Designing a minibinder against a Flavobacteriaceae BLUF domain protein

The target, a BLUF domain-containing protein from Flavobacteriaceae, has this sequence: MRYAICYVSTASYFIEPSEVVEILDHTEVRNNEFGVKGLLVYSDGNFFEVLEGEEQMIRELFETIKNDPIHNNIIPIFEKYVVKELFKDASDENGFISQNTQFQKIRIENFKECIKDLDSGTRNVVNSILAQFGKNSPVGKDESPGTKSEDPGHSFLY

The starting binder has 63 residues: MITREELLERLEERLGNPEYQEKFKKFEKKNEKFKLEIKMAVAKAQGNTEEYEEVKKKLRKLQ

A model of the two together, with the target as the first chain:
């Protein structure tokens, strides 16, 4: 039985943009190792995350997340069994993404389509949160200086 | 390449730094209303009247 949890939380610290990238990468690697599909977005001190997978795994991961010192004020948006996969576009190897890339934007749009079957109240909450995060641009969208120093532009393809 | 433990230690030390304390205070102020609005909307969607009214009171106090 597939299970999904969607939540928003507040960062416990002021986090520099380059440090946000490190946090998102650590989370992405961990969640993919557990076979968790979903996404994680950060904007202006807030995390938004959706986790989908095997029920026991998702419930246990969420307990770990709730005890993570990186954030606080965790507000569950929904925690439910899902009839249709929320992340059908995800592969087993890239099931969870957290970076601000074109792939993340496409996954968010597909996710918005998949949640149309949720009750209107929950759907409206999710869409409002995503709209707010879009206004504040995820890491790397309109930011130039930090990307030059930490990411010298991928020059080696392999 | 910083480990998660090293990063958390750095962030924890940052709580004692006045420059970062001021930056964090601005975050908290900006986001407090947003978080209460989310809590209120979730409570409404779930039919949780007690939580809805409690959060509504907190929002009024921010004004």

The site spans several parts of the target. The binder's first helix lies against the target's Y13, E19, I23, H26 and P69. Its second helix runs past the target's F14, D44 and N46 to a hydrophobic patch formed by V8, I75, I129 and F133.

All structures and binding effects here are model predictions, and experiments might show something different. Each step alters the working design, meaning the best so far, and is compared with it. Changes always refer to binder residues.

What is the verdict on Y20P with V42A, both in the second helix: tighter, looser or the same? Prediction: much looser. Y20 packs against the target's F14 and E16 and hydrogen-bonds to E16, whereas proline keeps no steady contact and, lacking a backbone NH, may disturb the helix. Alanine at 42 trims an already faint contact. Proline is the likelier cause, though it is not tested alone.

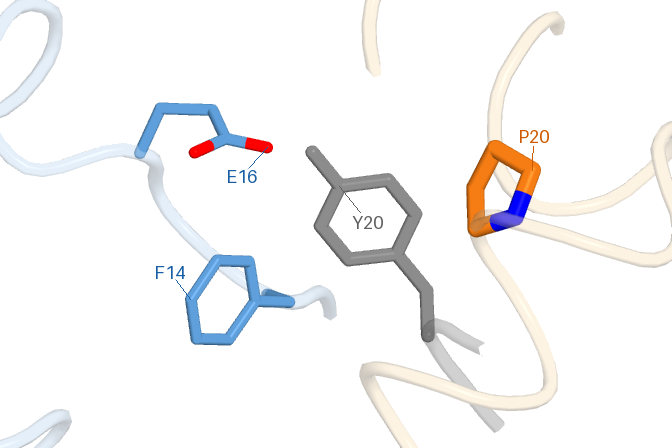
Y20P beside target F14 and E16, with the old side chain gray, the new one orange and target residues blue. Here and below, any dashes link polar atoms that lie close in one sampled model; a bond that most other predictions lack is treated as absent in the text.

Does L11Y in the first helix, with I38L in the second, help or hurt? Prediction: it hurts binding badly. Tyrosine keeps leucine's contact with target Y13, adds I15 and I70, and hydrogen-bonds to E19. But position 38 leaves the target's V8, I75 and I129 for Q132. Gains at one end may not pay for losing hydrophobic packing at the other.

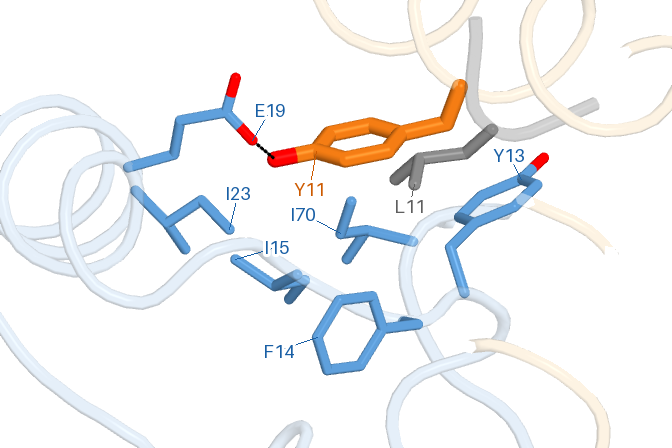
L11Y among target Y13, F14, I15, E19, I23 and I70.

Do L8V and R10K in the first helix, with A41Q in the second, leave binding better or worse? Prediction: neither; it looks about equal. Valine still rests on target P69, and lysine preserves the salt bridge to target E19, as expected of similar side chains. Glutamine, like alanine, only grazes the target around V125. The working design stays.

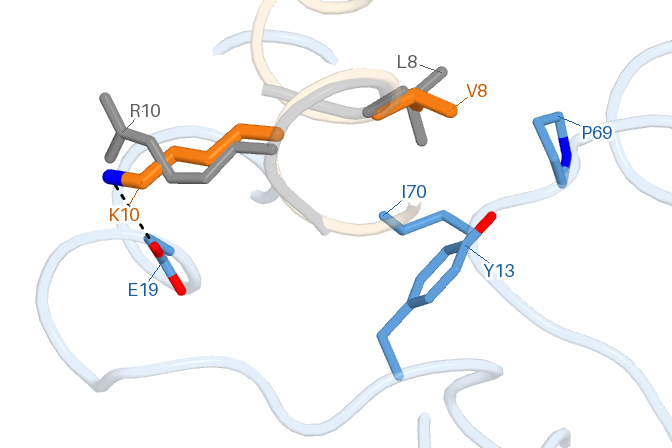
L8V and R10K near target Y13, E19, P69 and I70.

Would we regret ordering F24Q with K39D, both in the second helix? Prediction: probably; binding gets worse. F24 lies across the target's S12, Y13 and F14. Glutamine hydrogen-bonds to the backbone of S12 and F14 but packs only against Y13, while the short aspartate at 39 nearly loses target I75. The new polar bonds seem a poor trade for that packing.

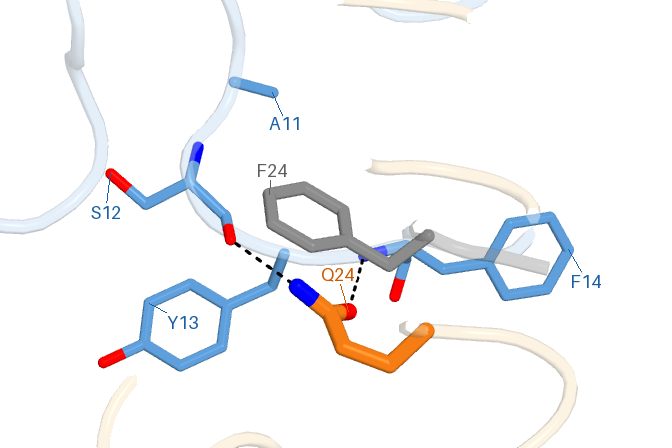
F24Q against target A11, S12, Y13 and F14.

Tighter, looser or the same for L7Y and E12L in the first helix, with F24V in the second? Prediction: much looser. The original residues touch the target's E19, I23 and the loop from S12 to F14. The variant cannot be placed reliably on the target, so its contacts cannot tell us which change matters.

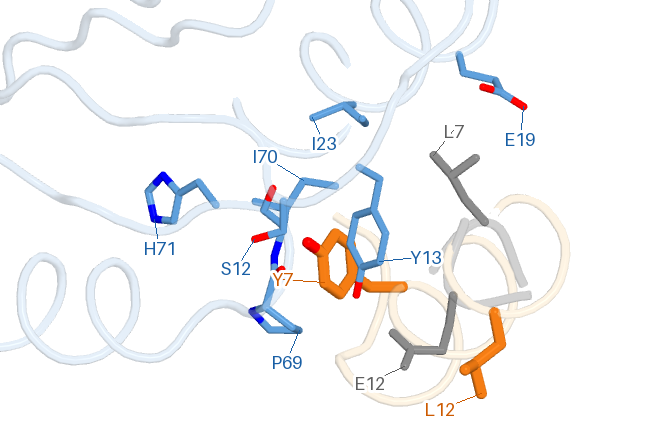
L7Y and E12L, laid onto the earlier design's pose, near target Y13, E19, I23 and P69.

Does combining E12D in the first helix with F24L and I38L in the second help or hurt? Prediction: it hurts binding a great deal. Aspartate retains glutamate's hydrogen bond and packing with target Y13. L24 holds Y13 but gives up the target's S12 and F14, and L38 keeps V8 and I129 but lets go of I75. These losses may add up, though none can be singled out.

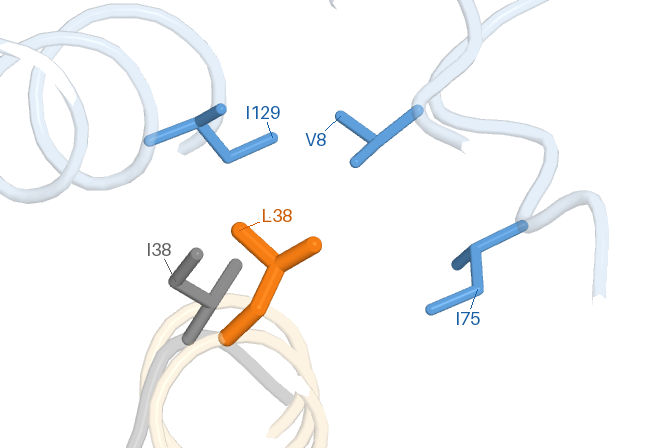
I38L near target V8, I75 and I129, with the old binder laid onto the new pose.

Is binding better or worse with F27Q and I38L, both in the second helix? Prediction: better. Glutamine drops the ring's contact with target F14 but stays against D44 and G45, a polar spot that may suit an amide. This time L38 reaches the target's V8, I75, I77 and I129, so its fit appears to depend on the accompanying changes. The pair shares the credit and enters the working design.

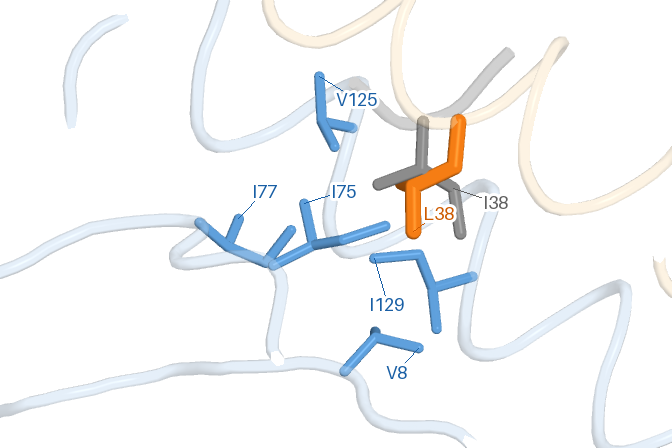
I38L among target V8, I75, I77, V125 and I129.

Is R4V with L15Y, both in the first helix, an order we would regret? Prediction: probably, as binding weakens. Valine still touches target H26 but cannot replace arginine's salt bridge to target D68. Tyrosine at 15 meets the target's Y13 just as leucine does. The lost charge pair is the most plausible explanation.

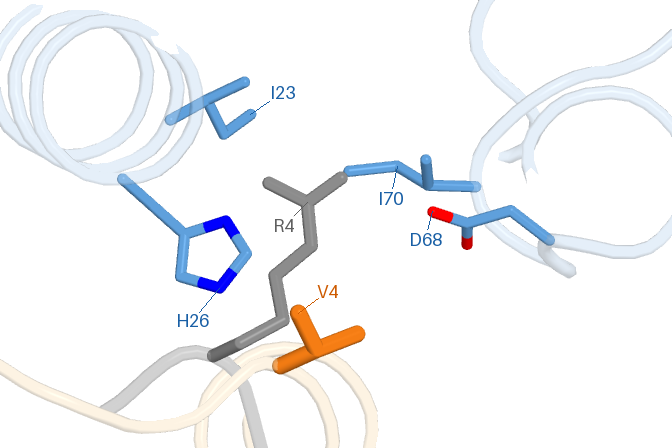
R4V near target I23, H26, D68 and I70.

What is the verdict on K35S with A45L, both in the second helix? Prediction: tighter. In this structure serine gives up lysine's hydrogen bonds to target T10 and N46 and only brushes N73 and I75. Leucine extends alanine's contact with target G121 to T122, and the binder's K39 gains a hydrogen bond to target N73. Added packing and relief from crowding could both contribute. The two changes are carried forward.

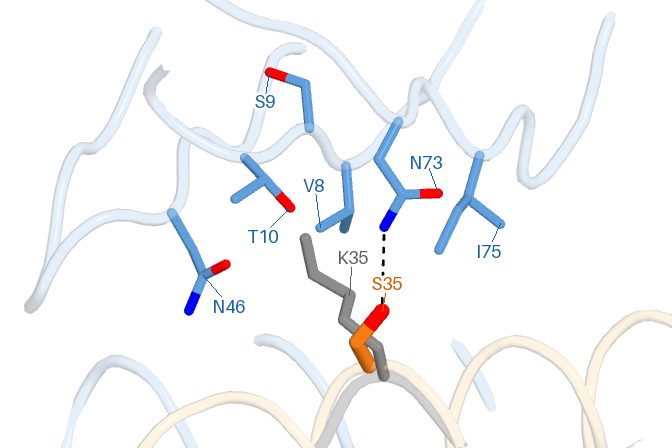
K35S near target V8, S9, T10, N46, N73 and I75.

Do L8M and L11F, in the first helix, help or hurt binding? Prediction: neither. Methionine adds target Y13 to leucine's P69 and I70, and phenylalanine adds target E19 and I23 to Y13 and I15. Meanwhile the binder's R4 slips off target H26. A wider footprint brings no clear benefit here, and the working design stays.

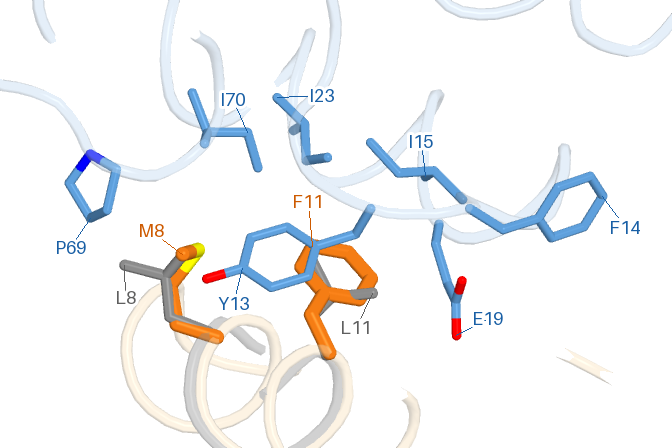
L11F and L8M near target Y13, I15, E19, I23, P69 and I70.

Better or worse with T3F in the opening loop and F24L in the second helix? Prediction: neither; binding is roughly level. Where threonine hardly reaches the target, phenylalanine packs on its E22 and H26, but the binder's I2 loses its backbone hydrogen bond to H26. L24 now covers the target's S12, Y13 and F14, unlike in the sixth step, so leucine can apparently serve here in some settings. Neither change is kept.

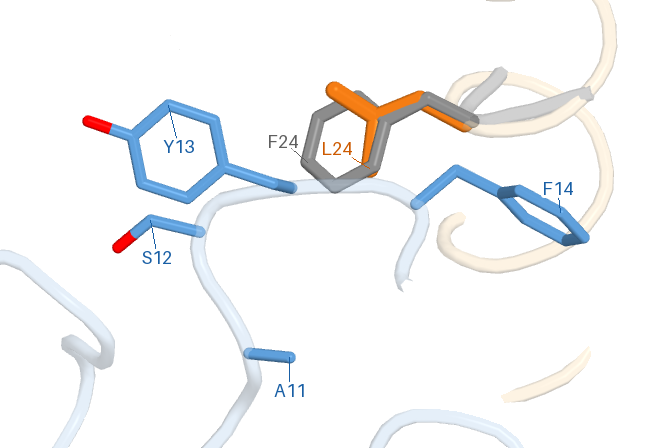
F24L against target A11, S12, Y13 and F14.

Would we regret M1S and I2P in the opening loop, with N31S in the second helix? Prediction: no, binding improves. S1 gives up methionine's contacts with target E22 and D25, while P2 packs on E22 and keeps the backbone hydrogen bond to H26. S31 trades asparagine's hydrogen bonds to target D44 and N46 for packing on G45. The binder's Q27 now touches target F14 and hydrogen-bonds to Y42, perhaps because its smaller neighbor leaves room. All three changes join the working design.

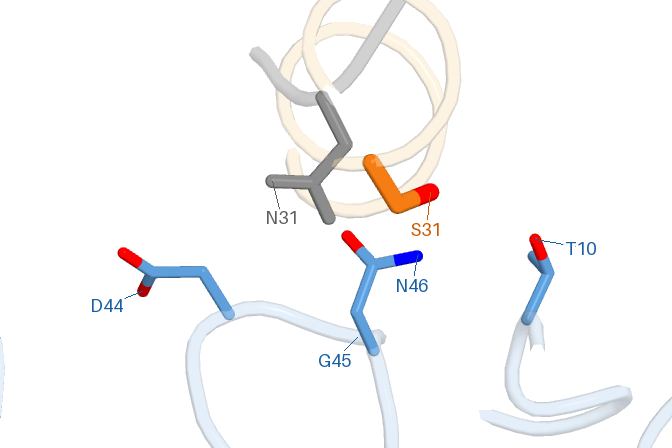
N31S beside target T10, D44, G45 and N46.

Tighter, looser or the same for L11P and E12D in the first helix, with K30Q in the second? Prediction: looser. P11 keeps target Y13 but loses I15, D12 no longer holds Y13, and Q30 touches target D44 as lysine does. The binder's P2 and R4 also lose their hold on target H26, and R4 its salt bridge to D68, suggesting that proline unsettles the first helix.

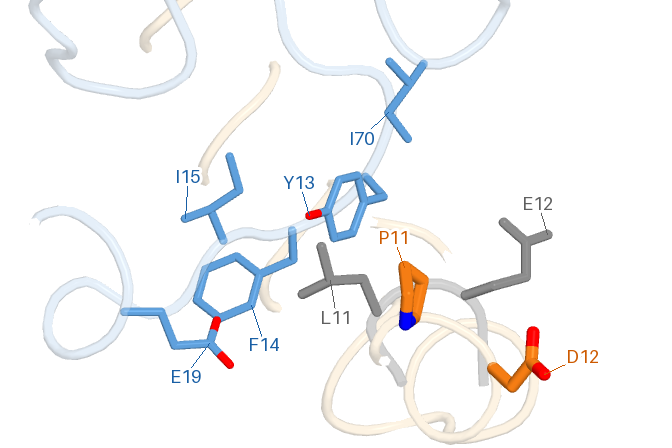
L11P and E12D near target Y13, F14, I15, E19 and I70.

Do K23I, S31N and F34S, all in the second helix, help or hurt? Prediction: they hurt binding. I23 still touches target F14 but loses the salt bridge to E16. N31 recovers its earlier hydrogen bonds, while the binder's Q27 parts from target Y13, F14 and Y42. Serine at 34 abandons the ring's packing on target V8, N46, I129, Q132 and F133. Any of these losses could matter.

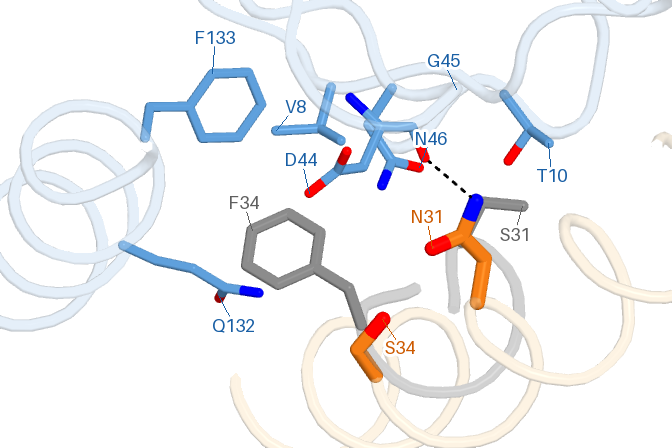
F34S and S31N near target V8, D44, G45, N46, Q132 and F133.

Is binding better or worse with F34Y, K39V and V42Y, again in the second helix? Prediction: far worse. Y34 keeps the target's N46, Q132 and F133 but loses V8 and I129, perhaps because a hydroxyl suits that hydrophobic patch poorly. V39 retains target I75 without the hydrogen bond to N73. Y42 turns a faint contact into packing on target I77 and V125 and a hydrogen bond to I77's backbone, but the binder's L38 loses I77, possibly crowded out.

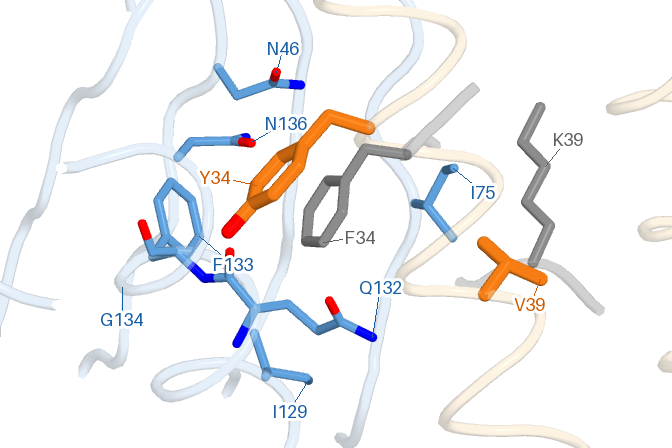
F34Y and K39V near target N46, I75, I129, Q132 and F133.

Would ordering L7Q in the first helix with A41I in the second bring regret? Prediction: very likely; binding gets much worse. The binder shifts on the target. Position 7 leaves the target's E19 and I23 for Y13 and I70, and position 41 goes from grazing V125 to pressing on S128 and Q132. The binder's E6 also ends up near the like-charged target E22. Either lost hydrophobic packing at 7 or added bulk at 41 could drive the shift.

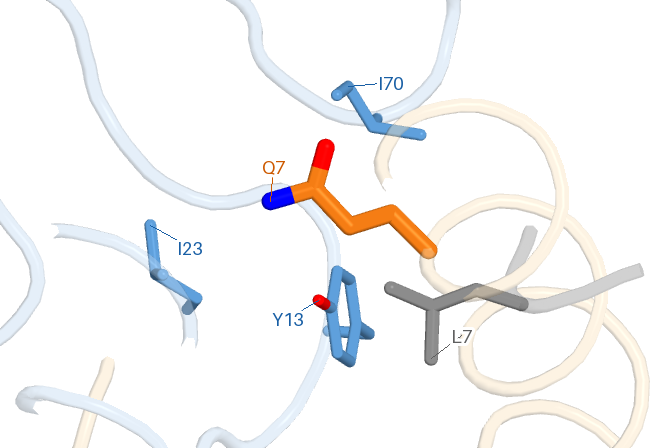
L7Q near target Y13, I23 and I70, with the old binder laid onto the new pose.

And the verdict on E12A with L15A, both in the first helix? Prediction: about the same. Both alanines still touch target Y13, although glutamate's hydrogen bond to it disappears. Neither that bond nor leucine's bulk seems essential, and the working design stays.

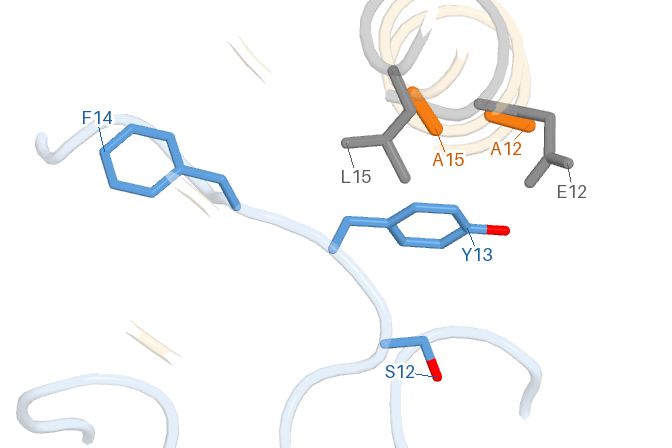
E12A and L15A beside target S12, Y13 and F14.

The best design overall carries M1S, I2P, F27Q, N31S, K35S, I38L and A45L. It is predicted to bind far better than the start, with a confidently modelled interface in which S35 now hydrogen-bonds to target T10 and N46.

Its sequence is: SPTREELLERLEERLGNPEYQEKFKKQEKKSEKFSLELKMAVAKLQGNTEEYEEVKKKLRKLQ

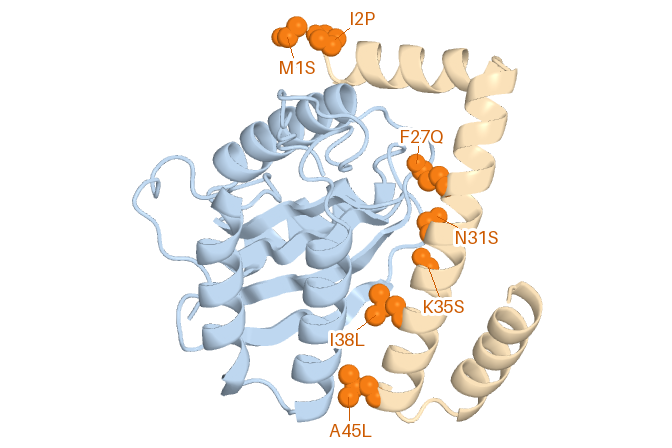
The final complex, with the target pale blue, the binder pale orange and side chains that differ from the start as orange spheres.

So what does this target want from a binder? With changes tested only in groups, the lessons are inferences. The predictions favor hydrophobic side chains at binder positions 7, 11 and 24, against the target's I23 and its loop from S12 to I15, and tyrosine at 20 against F14 and E16. They favor phenylalanine at 34 and leucine at 38 on the patch around target V8 and I129, with leucine at 45 reaching G121 and T122.

Between these regions, the predictions favor glutamine at binder position 27 and small serines at 31 and 35. Positive residues at 4, 10 and 23 pair with the target's D68, E19 and E16, and lysine at 39 reaches its N73. Binder positions 8, 12 and 15 allow some variety, although both variants with aspartate at 12 fare poorly.

The predictions argue against proline within either helix, polar replacements at binder positions 7, 24 and 34, and dropping the salt bridges. Tyrosine at 11 or 42 and isoleucine at 41 also call for caution, since their new contacts come with losses elsewhere on the interface.